# A Nanobody Against the Adapter Protein ClpS

Target, the ATP-dependent Clp protease adapter protein ClpS from Bacteroidales: MSTHTRTIRSKHTQFKLKEPPMYNVIMHNDDVTTMDFVVYVLVRIFRKSEDDAETLMLKVHNEGSAIVGTYSQDIAQSKANYTMNLAKANNFPLQLTIEETR

Starting nanobody: ELQLVESGGGLVQAGGSLTVSCAASGFISSISVMGWSRQAPGKERELVAMIASNGFSLYADTVEGRFTISRDNAKNTLYLQMNSLKPEDTAMYYCVAERLRSGGARFTVEDYWGQGTQVTVSG

Modelled complex:
Amino acid sequence: MSTHTRTIRSKHTQFKLKEPPMYNVIMHNDDVTTMDFVVYVLVRIFRKSEDDAETLMLKVHNEGSAIVGTYSQDIAQSKANYTMNLAKANNFPLQLTIEETR
Amino acid sequence: ELQLVESGGGLVQAGGSLTVSCAASGFISSISVMGWSRQAPGKERELVAMIASNGFSLYADTVEGRFTISRDNAKNTLYLQMNSLKPEDTAMYYCVAERLRSGGARFTVEDYWGQGTQVTVSG
């Protein structure tokens, strides 16, 4: 019985840059933050169209949370932090988290 | 009343650079966010960049890495440095200021717009 080994992959080693990991920003529903504030944030900070922002705001409200954008780690954290600081300045308890995508 | 006056627009060759400025005067207190919006012929206005009072800034994907927003608080002047300009950047550039208000169960935004400055990139 012959052993069949087939390698389709390149035989030479070539240095390649790794893709950086990407992070989802997740917005969580609460009972205090107004829908107008959520739409404002989604448009200005997460760069959604007005129509997409309303749809996404309703998803957060109805499903408890939603992914509002996907970015590199530093950008995802900066957007989440700025959004929560803005919410706090307006007396809203809005929370955002980030999680690595695959 | 808040007044916003843009300047620095003009004609520039593709690959070139240009800085546009926005002088703010009048009632400036409680302005939370300033930014630049642009409108090309036949297109809707597009937010290009914004900067919050604490220095946090955001950019449209189409200008990321090429444009830099900055603010000189002593002069009440907003800047947009535009590098590596492309014909697609041709537009009227507007200075925008936002006053954020919240109270009770309401959140509202008041927008203030300048008259605009034309940027034309020939290619």

The site was largely helical. On one side, the binder's CDR3 loop lay across target Phe37, Tyr40 and Arg44 and reached Asn90 and Phe92. On the other, CDR2 covered target Ile45, Lys79 and Tyr82. Residues are numbered sequentially along each chain, without an antibody numbering scheme. All structures and changes in binding came from computation, not from experiment.

## The margins of the site

The first candidate carried Tyr59Asp in CDR2, where the tyrosine had no lasting contact with the target. The substitution was predicted to improve binding and was kept. Asp59 made no steady contact either, so direct interactions did not explain the gain.

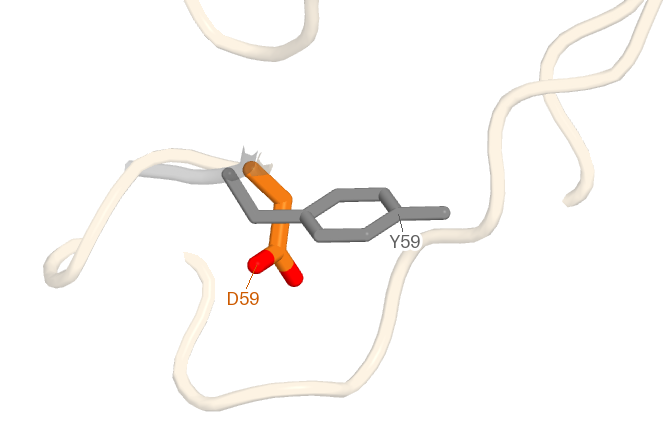
Tyr59Asp, with the old binder laid onto the new pose, the old side chain gray and the new one orange; target residues, blue in the close-ups, are too distant to appear here. These views use one predicted model apiece and draw its polar contacts as dashes; the text goes by what most predictions agree on, which may be fewer bonds.

Ala105Gly removed the methyl group from a CDR3 residue that grazed target Thr34. Binding was predicted to improve, and the glycine joined Asp59 in the best design so far. Contact with Thr34 remained marginal. Glycine allows backbone angles that alanine disfavors, so it may have eased the loop's bound shape.

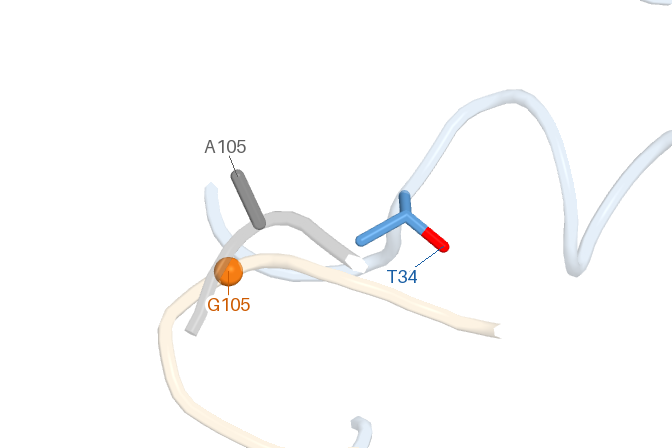
Ala105Gly beside target Thr34.

Ser53Thr added a methyl group at a CDR2 position with no persistent target contact. Predicted binding was essentially unchanged, and serine stayed. Threonine also found no partner on the target, which probably explained the indifference.

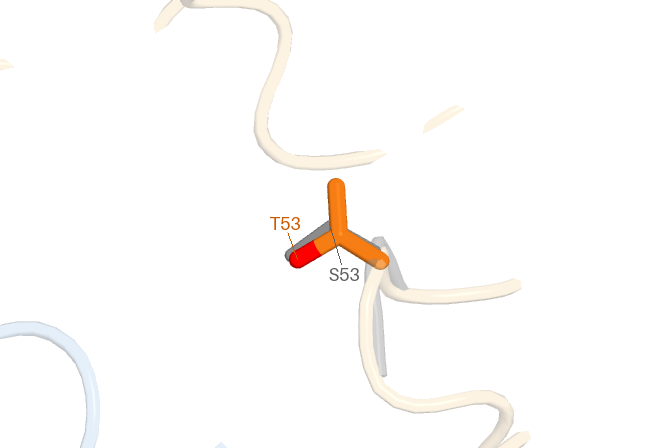
Ser53Thr, with no target residue near enough to draw.

## Around target Asn90, Asn85 and Tyr82

Ser102Leu replaced a CDR3 serine that rested against target Asn90 and Phe92 and hydrogen-bonded to the side chain and backbone of Asn90. It was predicted to impair binding and was dropped. Leucine still touched Phe92 but no longer engaged Asn90. Its added nonpolar surface apparently could not make up for the lost hydrogen bonds.

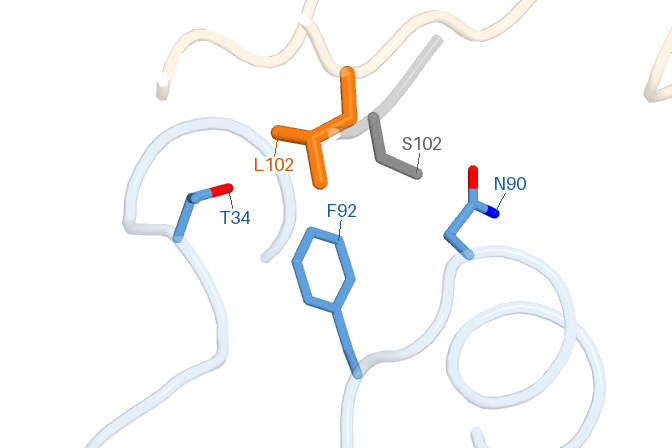
Ser102Leu with target Thr34, Asn90 and Phe92.

In CDR2, Phe56Glu put a carboxylate in place of a ring that lay against target Tyr82 and Asn85. The exchange was predicted to improve binding, making this candidate the best design so far. Glutamate preserved those contacts and added a hydrogen bond to Asn85, while binder Met50 gained contact with target Arg44. Its methylene groups likely supplied enough packing while its tip engaged the asparagine amide.

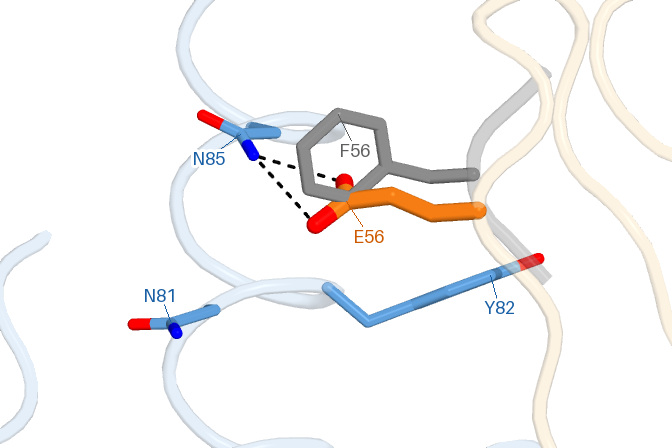
Phe56Glu with target Asn81, Tyr82 and Asn85.

Ser57Asp altered the neighboring binder residue, which only brushed target Tyr82. It was predicted to impair binding severely and was rejected. Asp57 had no stable target contact. Binder Met50 and Glu56 came away from Tyr82, and framework Leu47 lost its backbone hydrogen bond to target Arg47. New hydrogen bonds, from the binder's Ser32 backbone to Tyr82 and from Glu56 to target Ser78, did not compensate. The damage seemed indirect, perhaps arising from a change in how CDR2 was seated.

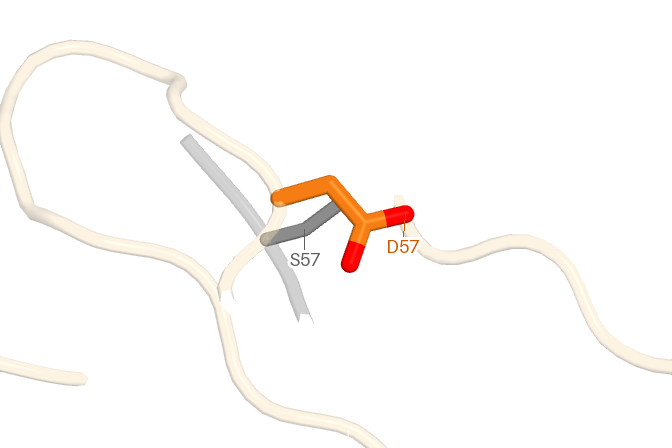
Ser57Asp, with the old binder laid onto the new pose and no target residue near enough to draw.

Glu56Asn exchanged the glutamate that touched target Tyr82 and hydrogen-bonded to Asn85 for a shorter, neutral residue. This was predicted to impair binding, so glutamate remained. Asparagine contacted only Tyr82. Although it can form hydrogen bonds, it probably lacked the reach to meet Asn85, and the lost charge may also have mattered.

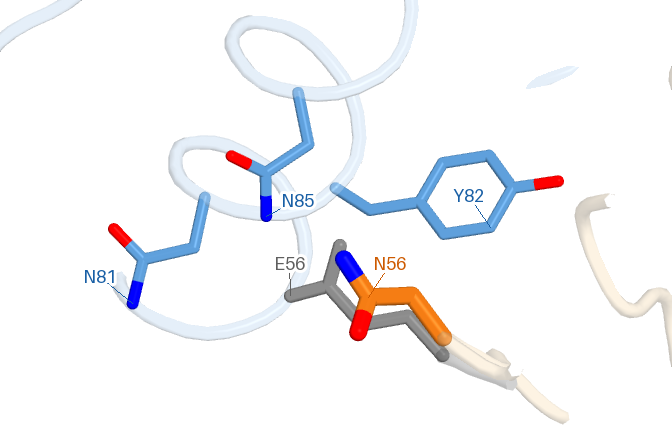
Glu56Asn with target Asn81, Tyr82 and Asn85.

## Along the target helix from Asp36 to Ile45

Glu98Gln neutralized a CDR3 glutamate that formed a salt bridge with target Arg44 and both leaned on and hydrogen-bonded to target Tyr40. The substitution was predicted to impair binding greatly and was discarded. The candidate could not be placed reliably on the target, leaving its contacts unknown. Because glutamine is nearly the same size as glutamate, the charge pairing with Arg44 was the likely requirement.

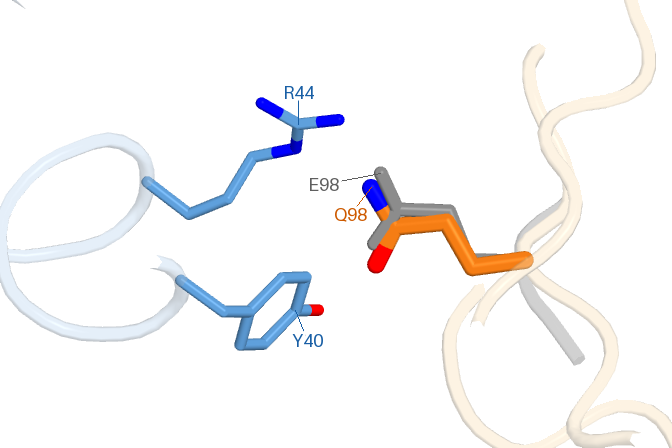
Glu98Gln laid onto the earlier design's pose, with target Tyr40 and Arg44.

Leu58Ala shortened a CDR2 side chain nestled among target Ile45, Ser78, Lys79 and Tyr82. A large impairment of binding was predicted, and leucine was retained. No trustworthy arrangement of the complex emerged. Alanine presumably left empty the space where leucine's branched hydrocarbon had bridged the target's helices.

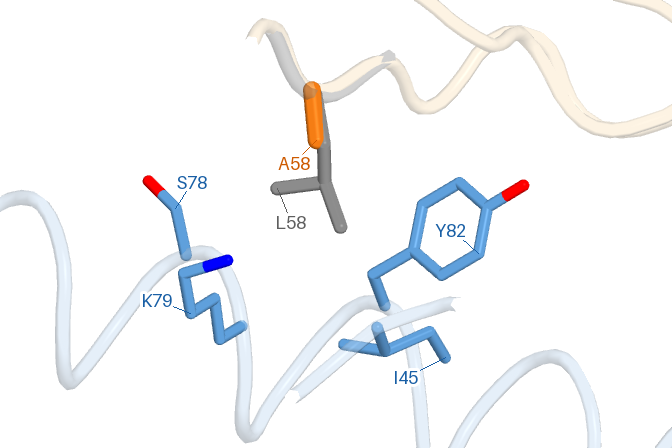
Leu58Ala laid onto the earlier design's pose, with target Ile45, Ser78, Lys79 and Tyr82.

Phe107Leu removed the CDR3 ring that sat against target Asp36, Phe37, Tyr40 and Phe92. It was predicted to impair binding sharply and was not kept. Leucine held the other contacts but lost Phe92. Binder Ser102 also lost its packing and side-chain hydrogen bond with target Asn90, and binder Glu98 no longer pressed against Tyr40. The full ring appeared to fill this aromatic pocket and brace the rest of the loop.

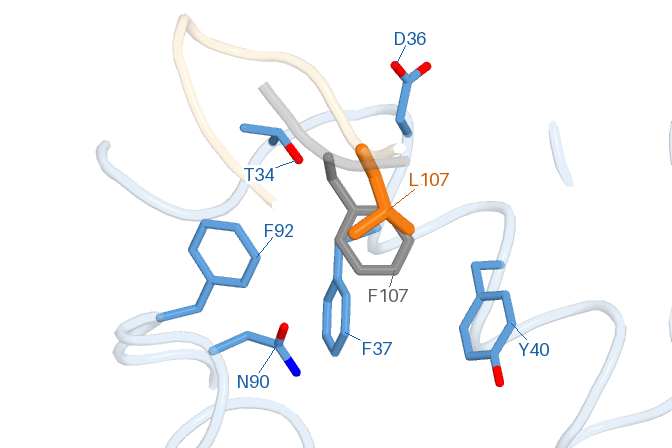
Phe107Leu with target Thr34, Asp36, Phe37, Tyr40, Asn90 and Phe92.

## The helical face at target Tyr82 and Leu86

Ala52Asn enlarged a CDR2 residue that touched target Tyr82. The amide was predicted to impair binding, and alanine stayed. Asn52 still met Tyr82, but binder Met50 lost contact with target Arg44. A larger, more polar group may have disturbed the surrounding fit.

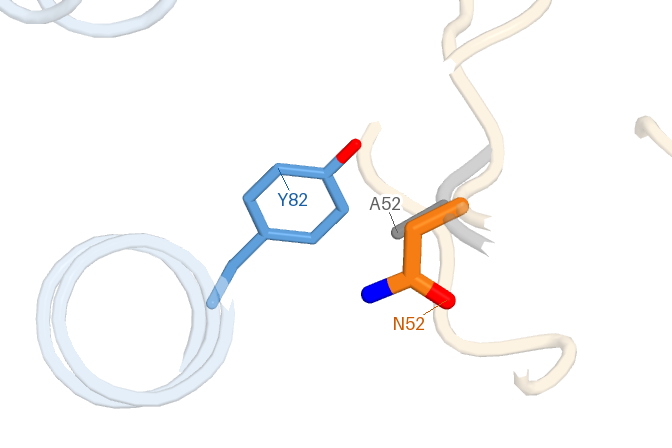
Ala52Asn beside target Tyr82.

Ala52Asp placed a negative charge at the same position against target Tyr82. It too was predicted to impair binding and was set aside. The tyrosine contact survived, but binder Glu56 parted from target Asn85, losing its hydrogen bond. Repulsion between the nearby carboxylates may have contributed, though the result with neutral asparagine suggested a broader preference for a small, nonpolar residue.

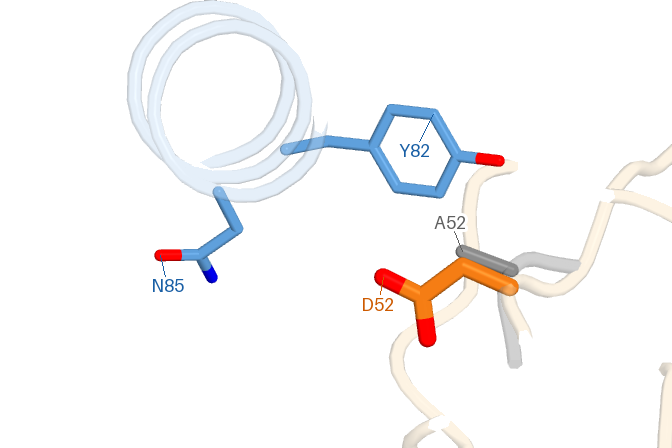
Ala52Asp with target Tyr82 and Asn85.

Glu56Tyr substituted a phenol ring for the glutamate that lay along target Tyr82 and hydrogen-bonded to Asn85. Binding was predicted to be impaired relative to the best design so far, which kept glutamate. Tyrosine touched target Asn81, Tyr82 and Asn85 without forming the hydrogen bond, and binder Leu58 lost contact with target Ile45. Among phenylalanine, asparagine, tyrosine and glutamate, only glutamate bonded to Asn85, a plausible source of its advantage.

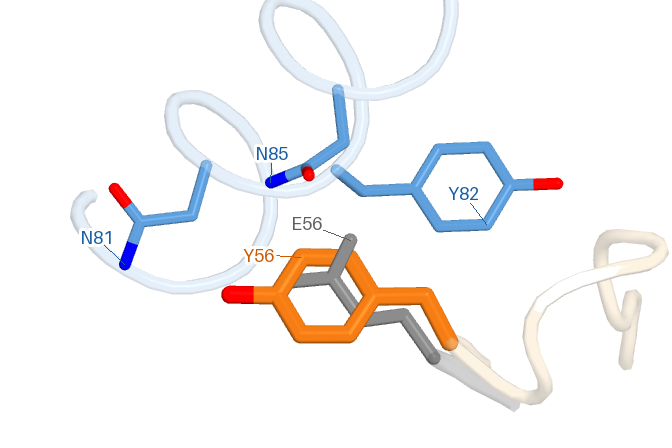
Glu56Tyr with target Asn81, Tyr82 and Asn85.

In CDR1, Val33Ile lengthened a side chain that contacted target Leu86. The extra carbon was predicted to impair binding, so valine was retained. Isoleucine kept Leu86 and also reached target Tyr40. These contacts did not account for the loss, although crowding was possible.

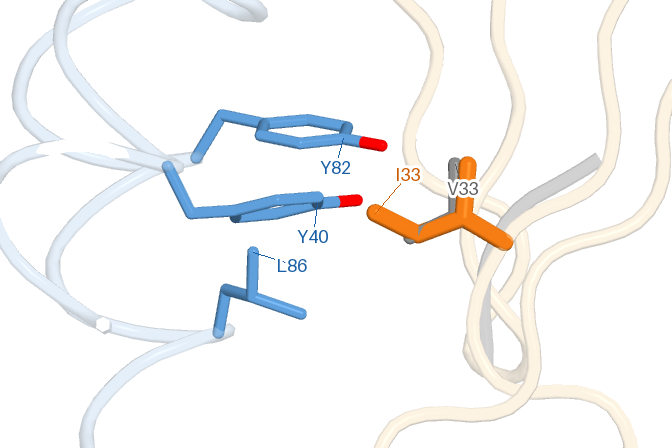
Val33Ile with target Tyr40, Tyr82 and Leu86.

## The aromatic pocket and the edge of CDR2

Phe107Tyr added a hydroxyl to the binder ring lodged among target Asp36, Phe37, Tyr40 and Phe92. This was predicted to impair binding strongly and was rejected. No dependable bound structure was obtained. The hydroxyl may have lacked room or a hydrogen-bonding partner. Together with the leucine result, this suggested a pocket closely matched to phenylalanine.

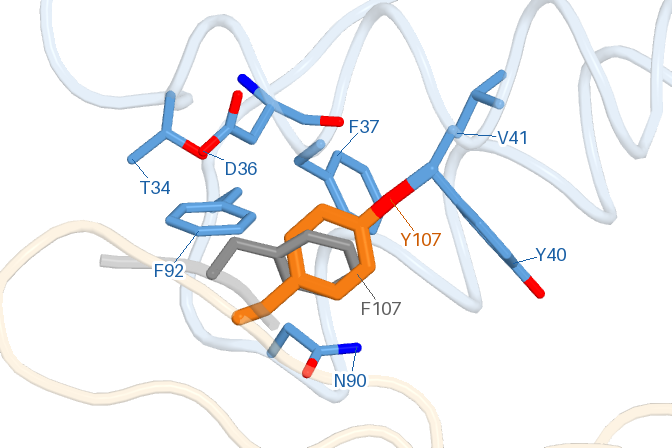
Phe107Tyr laid onto the earlier design's pose, among target residues including Asp36, Phe37, Tyr40, Val41 and Phe92.

Ser57Leu put a hydrophobic side chain where the binder's serine lightly touched target Tyr82. The prediction was for greatly impaired binding, and serine stayed. Leu57 made no lasting target contact, and the nanobody shifted. As with aspartate, binder Met50 and Glu56 left Tyr82, and binder Leu47 lost its bond to target Arg47. Binder Ser32 instead hydrogen-bonded to target Tyr40 and Tyr82, and binder Asn54 met Tyr82. Similar damage from such different side chains implied that serine helped maintain the shape of CDR2.

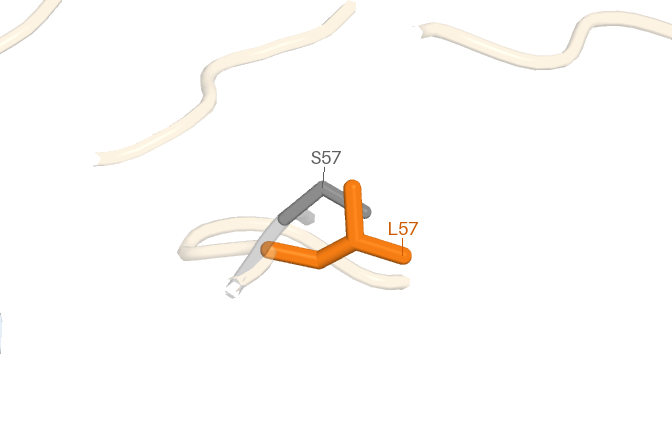
Ser57Leu, with the old binder laid onto the new pose and no target residue near enough to draw.

## The interface as a whole

The best design overall combined Tyr59Asp, Ala105Gly and Phe56Glu. It was predicted to bind far better than the starting nanobody, and its interface was modelled with confidence.

Its sequence: ELQLVESGGGLVQAGGSLTVSCAASGFISSISVMGWSRQAPGKERELVAMIASNGESLDADTVEGRFTISRDNAKNTLYLQMNSLKPEDTAMYYCVAERLRSGGGRFTVEDYWGQGTQVTVSG

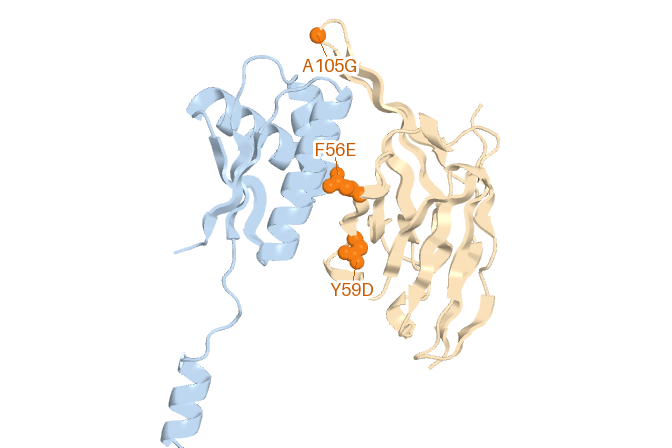
The whole final complex, with the target pale blue, the binder pale orange and the side chains that differ from the start shown as orange spheres.

The predictions favored a binder built on three anchors: a negative charge at position 98 facing target Arg44 and Tyr40, a bulky aliphatic residue at 58 between target Ile45 and Tyr82, and phenylalanine at 107 in the aromatic pocket. Around these, they favored hydrogen-bonding side chains of suitable length, with Ser102 meeting target Asn90 and Glu56 reaching target Asn85. Binder Asp59 and Gly105 were also preferred, for reasons the contacts did not reveal.

The predictions argued against neutralizing binder Glu98, trimming Leu58, replacing Phe107 even with similar residues, or giving up the hydrogen bonds for more nonpolar surface. They also disfavored extra bulk at binder Val33, Ala52 and especially Ser57, where a small residue that scarcely met the target appeared to keep its neighbors in place.